The starting design was a 78-residue minibinder of three helices, set against the methicillin resistance regulatory protein MecI from Bacteroidota. Its second and third helices covered a largely hydrophobic surface on the target's C-terminal helices, while its first lay beside the acidic tail. Everything said here about structures and binding comes from computational prediction, not from measurement.

Target sequence: MKELTKAEEQVMQIIWDSKKGFVKDFLEKLPEPKPAYNTVSTIVRLLEKKGFVGYTAYGKTHEYYPLVSKEQYSSYNLKNLVSGYFGGSFEKLVSFFAKEKNMDIRELEEMLKHVRQDLNDPQDE

Starting binder sequence: SRRRARRARRVARRIGRRAERLARRYARFRDHPEYILYANIIRGLLYIARERPSEELVLAAAGMVILFGRSVEDLANQ

Co-folded model of the target and the binder:
């Protein structure tokens, strides 16, 4: 899966939320100051080239829709983050964010106790 | 085992529902960088756990939901 630039991701978020639409529709949902129509059109065509969107043709205009879900892209980004900065360890990821929130490791483990119990409870089947 | 995978999947769904409730409750912060960061990490973890459920992934998702809650509560108290 290819990475998106900040501008591409901004437009892609609108396409995911809209489920489908024309470039005009996406432009209307971008925050002020709005880019030019042609700027948004170019970004959407880059998203198409990267395989993130497809389209249905209505005469000379295209109605775009996602080919890659937000969940699929979030998973891709997370895997890259964990691989690049946390040695492939989801445990290290959680520990890092616990430290950022000044949460004691013992406190976090206590709050997770019920989840750990649920995972090991045969009666929960 | 099939039983272990089934339990992990069930627990992951519960964690997902909790995350969704938290996100809705604090939706006024949906444009805040911390909200976006935690929401994206949790979304990614739960997607991976759906395809290959494991205790590690479920516990990681649960931990991130707890931390998301702390983050949005801190934002609310500023």
């Amino acid at each position: 899966m290819k990475e998106l630039t900040k501008a591409e991701e901004q437009v892609m978020q609108i396409i995911w939320d809209s489920k489908k639409g024309f470039v005009k529709d996406f432009l209307e949902k971008l925050p002020e100051p709005k880019p030019a129509y042609n700027t948004v059109s170019t970004i959407v065509r880059l998203l198409e080239k990267k395989g993130f969107v497809g389209y249905t043709a209505y005469g000379k205009t295209h109605e775009y829709y996602p080919l890659v879900s937000k969940e699929q892209y979030s998973s891709y980004n997370l895997k890259n983050l964990v691989s690049g900065y946390f040695g492939g360890s989801f445990e290290k990821l959680v520990s890092f964010f616990a430290k950022e929130k000044n949460m004691d490791i013992r406190e976090l483990e206590e709050m997770l106790k019920h989840v750990r119990q649920d995972l090991n409870d045969p009666q929960d089947e | 085992s099939r039983r272990r995978a089934r339990r992990a999947r069930r627990v992951a769904r519960r964690i997902g529902r909790r995350a969704e409730r938290l996100a809705r409750r604090y939706a006024r912060f949906r444009d805040h960088p911390e909200y976006i960061l935690y929401a994206n990490i949790i979304r990614g973890l739960l997607y991976i756990a759906r395809e290959r459920p494991s205790e590690e992934l479920v516990l990681a998702a649960a931990g991130m939901v707890i931390l998301f809650g702390r983050s949005v509560e801190d934002l609310a108290n500023q």

At the centre of the interface, nonpolar binder side chains gathered around the target's Phe90 and Phe97 and along a stretch from its Met103 to Leu119. Charged residues lined the edges, with salt bridges to the target's Lys101, Glu107, Asp118 and Glu125. Each step made one change to the binder and was compared with the reference, meaning the best design up to that point.

## Step 1: arginine 70 to leucine

Arg70, on the binder's third helix, rested against the target's Met103 and formed a salt bridge with its Glu107. With leucine there, predicted binding was unchanged, and the starting design remained the reference. Leu70 only grazed Met103 and could not pair with Glu107, which suggests that this salt bridge contributed little on balance.

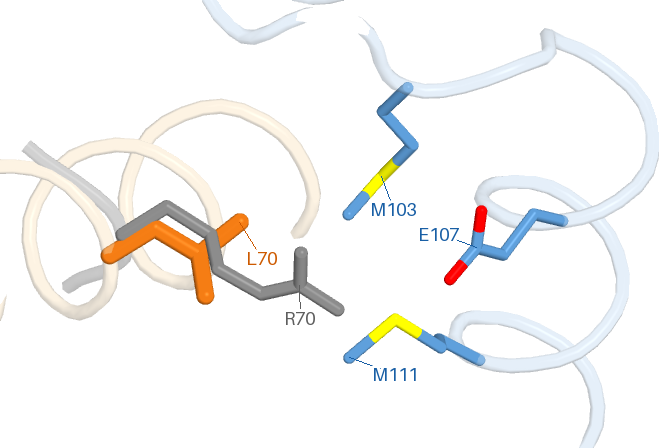
Arginine 70 to leucine, with the old side chain in gray, the new one in orange, and the target's Met103, Glu107 and Met111 in blue. The close-ups each come from a single predicted structure, whose polar contacts are dashed; the text goes by what most predictions agree on, which may be fewer bonds.

## Step 2: glutamate 34 to glutamine

Glu34, on the second helix, paired with the target's Lys101, and glutamine offered a similar shape without the charge. The variant ranked about the same and was set aside. Gln34 hardly reached Lys101, and the binder's Ile66 lost contact with the target's Met103. Lys101 had another partner in the binder's Asp74, which may have made the glutamate dispensable.

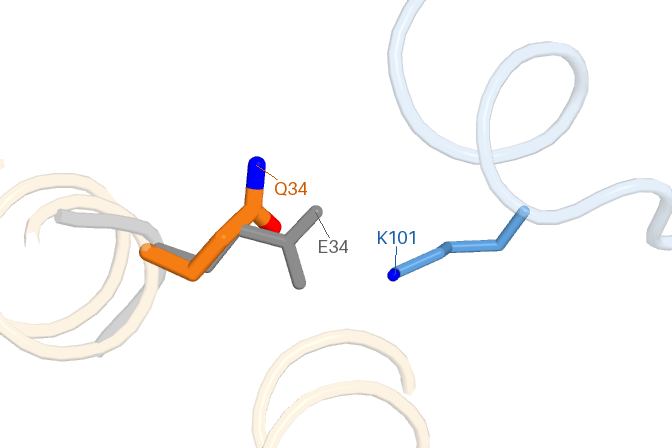
Glutamate 34 to glutamine, beside the target's Lys101.

## Step 3: arginine 43 to asparagine

Arg43, on the second helix, lay against the target's Lys70, Glu71 and Ser74, with its positive charge close to that of the lysine. Shortening it to asparagine left predicted binding where it was, so arginine stayed. Asn43 made no lasting contact with the target. Relief from repulsion may have offset the lost packing, or neither may have mattered much.

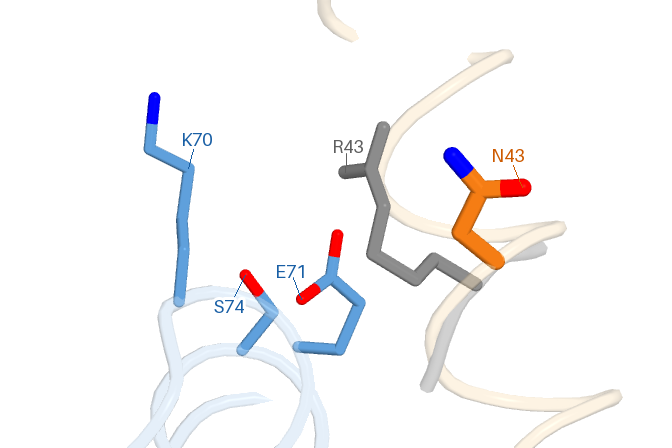
Arginine 43 to asparagine, with the target's Lys70, Glu71 and Ser74.

## Step 4: serine 71 to glutamine

Ser71, on the third helix, only brushed the target's Lys101. The modelled interaction was about as strong with glutamine, and the change was not kept. The longer side chain formed a hydrogen bond to Lys101, but the binder's Glu34 lost its salt bridge to that lysine. One polar contact seems simply to have replaced another.

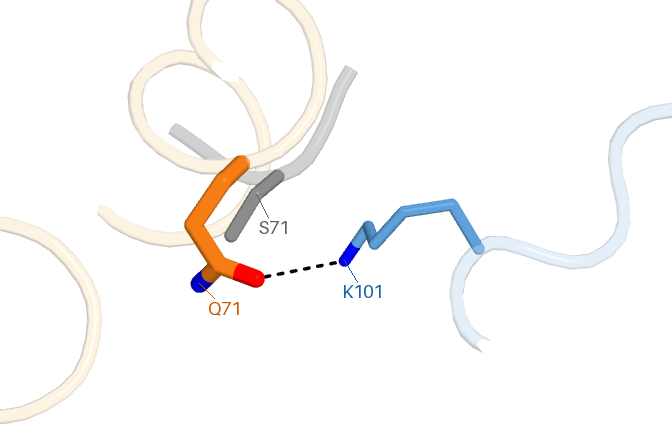
Serine 71 to glutamine, near the target's Lys101.

## Step 5: arginine 43 to glutamine

The binder's Arg43, still lying against the target's Lys70, Glu71 and Ser74, was now replaced by a neutral side chain one carbon longer than asparagine. The design ranked level with the reference, which stayed as it was. Gln43 touched Glu71 and hydrogen-bonded to Ser74, with no charge to repel Lys70. Since arginine, asparagine and glutamine fared alike despite different contacts, this position probably carried little weight.

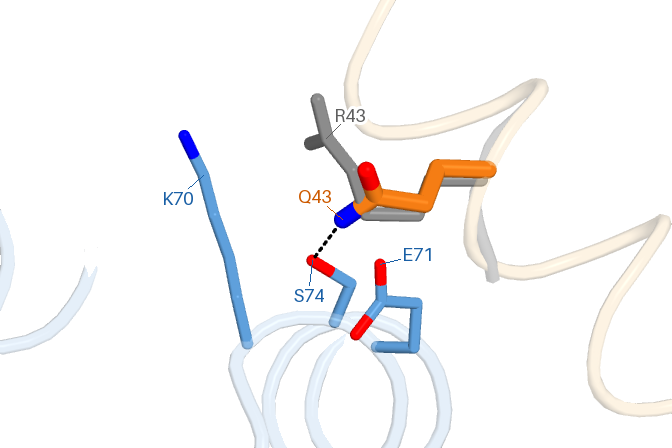
Arginine 43 to glutamine, alongside the target's Lys70, Glu71 and Ser74.

## Step 6: leucine 57 to isoleucine

Leu57, near the beginning of the third helix, sat against the target's Phe90. Exchanging it for its isomer improved predicted binding, and this variant became the reference.

Ile57 sat against the same ring, so the contacts alone did not explain the gain. Isoleucine branches closer to the backbone, and that shape may have fitted better between Phe90 and the rest of the binder.

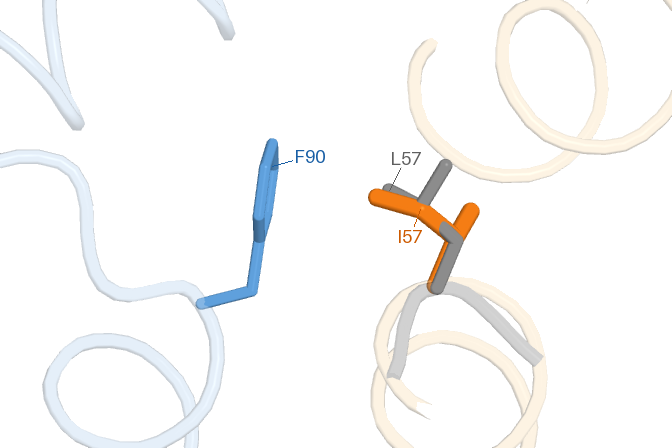
Leucine 57 to isoleucine, against the target's Phe90.

## Step 7: tyrosine 38 to glutamate

In the new reference, Tyr38 on the second helix leaned on the target's Phe97 and Lys101. Glutamate made no appreciable difference to predicted binding and was not carried forward. Glu38 gave up the contact with Phe97 and formed a salt bridge with Lys101.

Elsewhere on the binder, Ser71 gained a hydrogen bond to that lysine, Asp74 lost its salt bridge to it, and Arg70 no longer lay against it. The binder's Ile66 also came away from the target's Met103. The gains and losses plausibly cancelled.

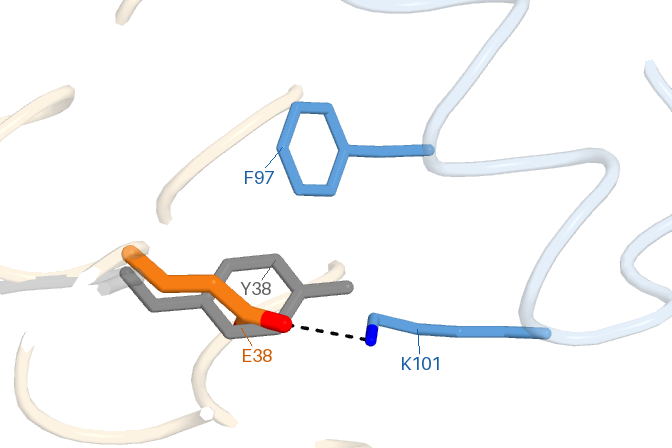
Tyrosine 38 to glutamate, with the target's Phe97 and Lys101.

## Step 8: tyrosine 47 to histidine

Tyr47, on the second helix, covered the target's Glu71, Gln72 and Ser75. The histidine variant ranked neither better nor worse, so tyrosine was retained. His47 touched the same residues, suggesting that a smaller, more polar ring served this polar patch about equally well.

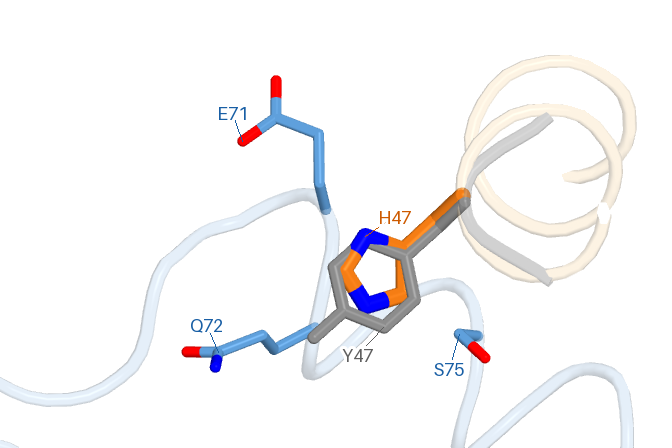
Tyrosine 47 to histidine, over the target's Glu71, Gln72 and Ser75.

## Step 9: methionine 64 to isoleucine

Met64, on the third helix, met the target's Val94 and Phe97 in the hydrophobic centre of the interface. Predicted binding was unchanged with isoleucine, and the reference kept its methionine. Ile64 reached both partners, so the site appeared to accept a branched nonpolar side chain as readily as a flexible one.

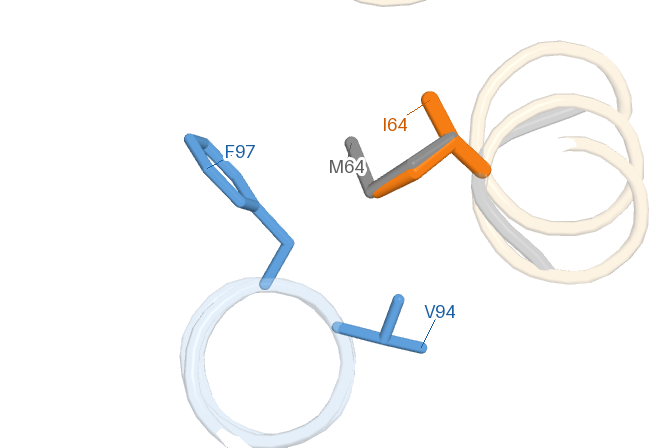
Methionine 64 to isoleucine, next to the target's Val94 and Phe97.

## Step 10: isoleucine 48 to glutamate

Ile48, on the second helix, touched the target's Lys79 and Phe90. Putting an acid in its place was predicted to stabilize the complex, and the design carrying both Ile57 and Glu48 became the reference.

Glu48 left Phe90, settled against the target's Ser75 and Lys79, and made a hydrogen bond to the serine and a salt bridge to the lysine. The likely reason for the gain is that a carboxylate could engage polar groups that isoleucine could not. It came even though the binder's Arg52, in a loop, now had its positive charge near Lys79.

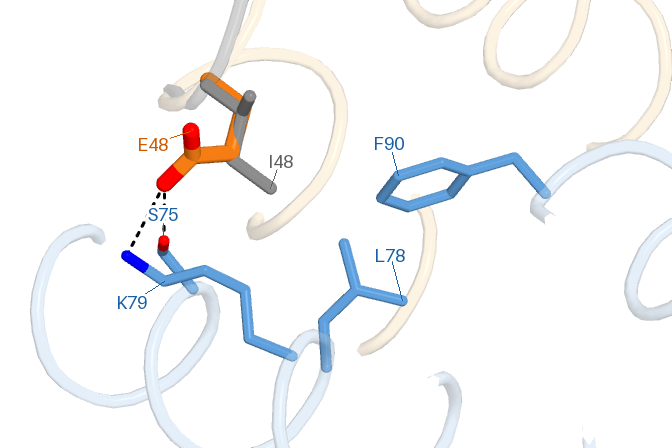
Isoleucine 48 to glutamate, among the target's Ser75, Leu78, Lys79 and Phe90.

## Step 11: glutamate 48 to leucine

The binder's Glu48, bonded to the target's Ser75 and Lys79, was next exchanged for leucine. The modelled interaction got weaker, so glutamate stayed. Leu48 still lay against both residues and also reached the target's Phe90, but it could form neither the hydrogen bond nor the salt bridge. With isoleucine and leucine both ranking below glutamate, polar pairing seemed to be worth more here than added hydrophobic contact.

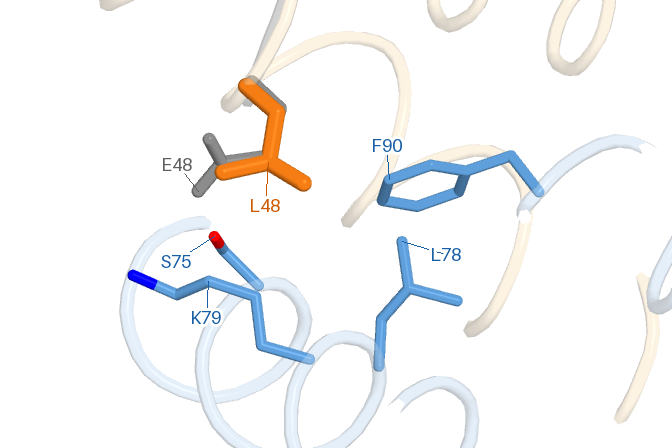
Glutamate 48 to leucine, among the target's Ser75, Leu78, Lys79 and Phe90.

## Step 12: alanine 8 to glutamate

Ala8, on the first helix, was in marginal contact with the target's Leu119. Glutamate left the ranking essentially unchanged and was not adopted. Glu8 pressed against Leu119, while the binder's Glu55 lost its own contact with that leucine, so there was probably little net gain in packing.

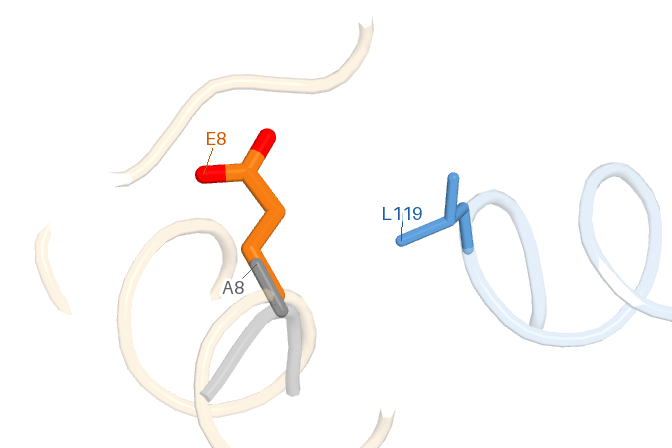
Alanine 8 to glutamate, beside the target's Leu119.

## Step 13: arginine 14 to glycine

Arg14, on the first helix, formed a salt bridge with the target's Asp118. Removing the side chain had no clear effect on predicted binding, and the reference stood. Gly14 had no persistent contact with the target. Salt bridges at the edge of an interface compete with water and often add little, which may have been the case here.

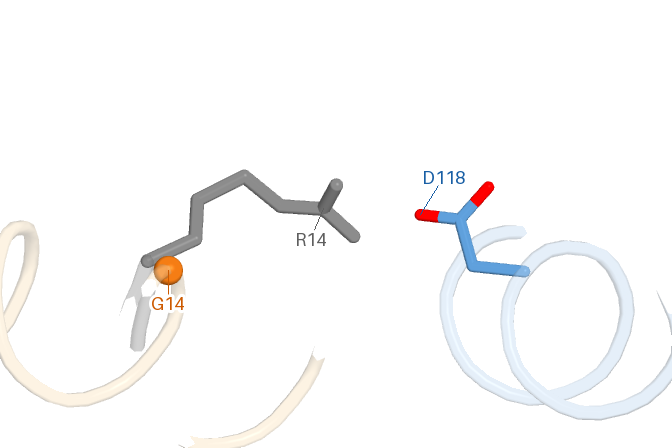
Arginine 14 to glycine, opposite the target's Asp118.

## Step 14: asparagine 40 to leucine

Asn40, on the second helix, only skimmed the target's Ser74. With leucine, similar in size but nonpolar, predicted binding was greatly reduced, and the change was discarded.

Leu40 also did no more than skim Ser74. The binder's Glu48 lost its packing against the target's Ser75, and the binder's Arg70 shifted its packing from the target's Lys101 to Met103. These small differences did not account for so large a drop. Asparagine may have helped maintain the local structure or the seating of the helix.

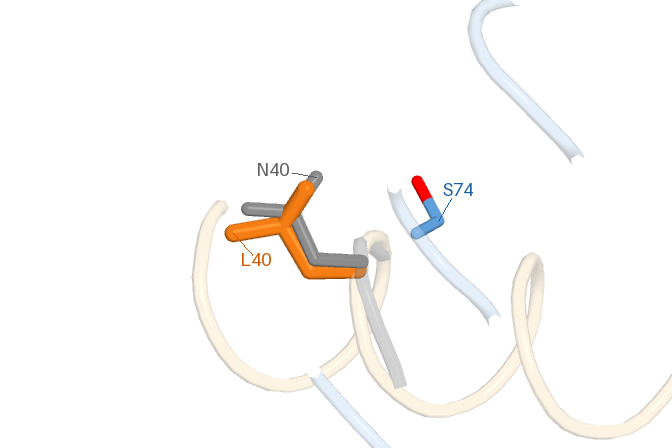
Asparagine 40 to leucine, near the target's Ser74.

## Step 15: arginine 3 to tyrosine

Arg3, on the first helix, had paired with the target's terminal Glu125 in the starting design but scarcely reached it in the current reference. The tyrosine variant ranked about the same and was dropped. Tyr3 found no stable partner on the target. Chain ends tend to be mobile, so there was probably little to lose.

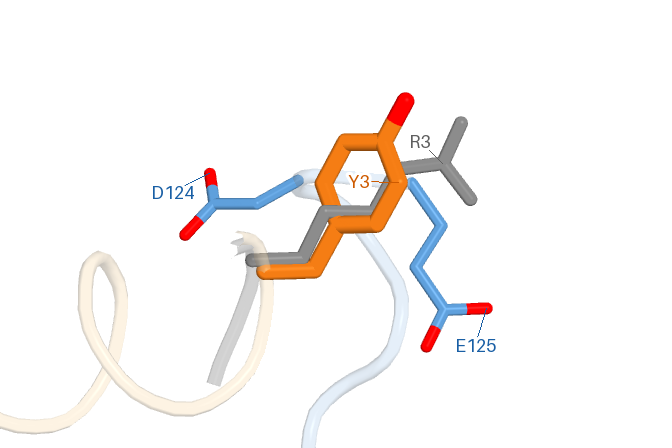
Arginine 3 to tyrosine, with the target's Asp124 and Glu125.

## Step 16: alanine 8 to phenylalanine

The binder's Ala8, just within reach of the target's Leu119, was this time given an aromatic ring. The modelled interaction grew neither stronger nor weaker, and alanine remained. Phe8 lay against Leu119, the binder's Glu55 gained a hydrogen bond to the target's Asn120, and the binder's Ile66 lost touch with the target's Met103. As with glutamate, extra contact from this position appeared to bring no net benefit.

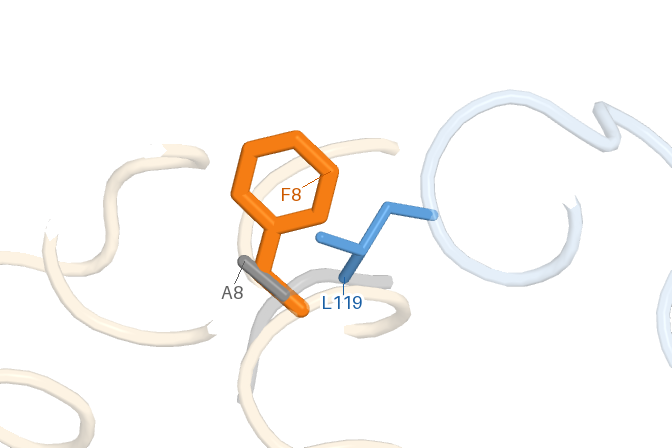
Alanine 8 to phenylalanine, beside the target's Leu119.

## Step 17: glutamate 51 to glutamine

Glu51, on the second helix, had no consistent contact with the target. Neutralizing it left predicted binding unchanged, and the reference was kept. Gln51 was equally uninvolved, which is the likely reason its charge made no difference.

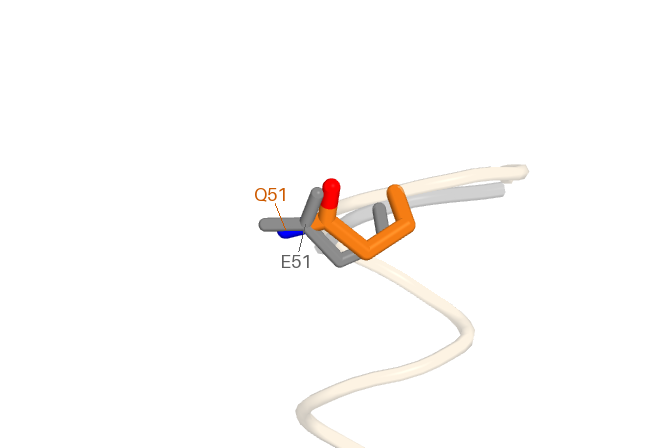
Glutamate 51 to glutamine, with no target residue close enough to be drawn.

## The best design and what the predictions favored

The best design carried two changes, leucine 57 to isoleucine and isoleucine 48 to glutamate. It ranked far better than the start, and its interface was predicted with confidence.

Final binder sequence: SRRRARRARRVARRIGRRAERLARRYARFRDHPEYILYANIIRGLLYEARERPSEEIVLAAAGMVILFGRSVEDLANQ

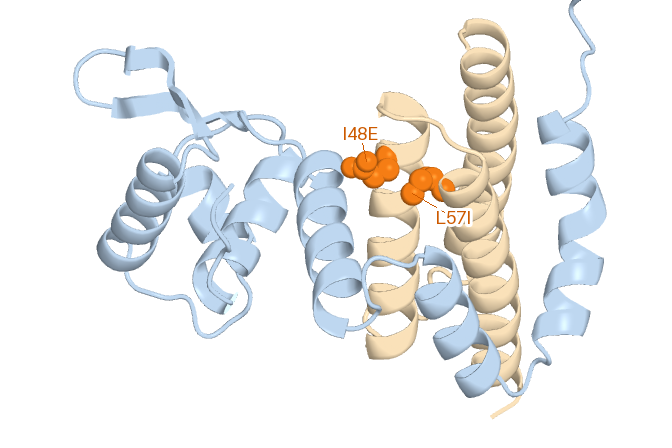
The whole final complex, with the target in pale blue, the binder in pale orange, and the binder's Glu48 and Ile57 as orange spheres.

The predictions favored a hydrophobic centre with a well-placed acid beside it. The binder's Leu45, Ile57 and Ala60 met the target's Phe90, while its Leu37, Tyr38, Ile41, Met64 and Leu67 surrounded the target's Phe97. Its Val58, Leu59, Ala62 and Ile66 covered the target helix bearing Leu108, Val115 and Leu119. Most of these positions were never varied, so the case for nonpolar side chains there rested on their modelled contacts.

Among the positions that were varied, the predictions preferred isoleucine to leucine at 57, and glutamate at 48 facing the target's Ser75 and Lys79. They disfavored the aliphatic side chains tried at 48 and, most strongly, leucine in place of Asn40, even though that residue hardly touched the target. Changes around the target's Lys101, single losses of outer salt bridges and added bulk at binder position 8 were all about neutral. For this surface, then, the predictions favored preserving the nonpolar centre with Ile57, offering an acid to the target's Lys79, and keeping asparagine at binder position 40.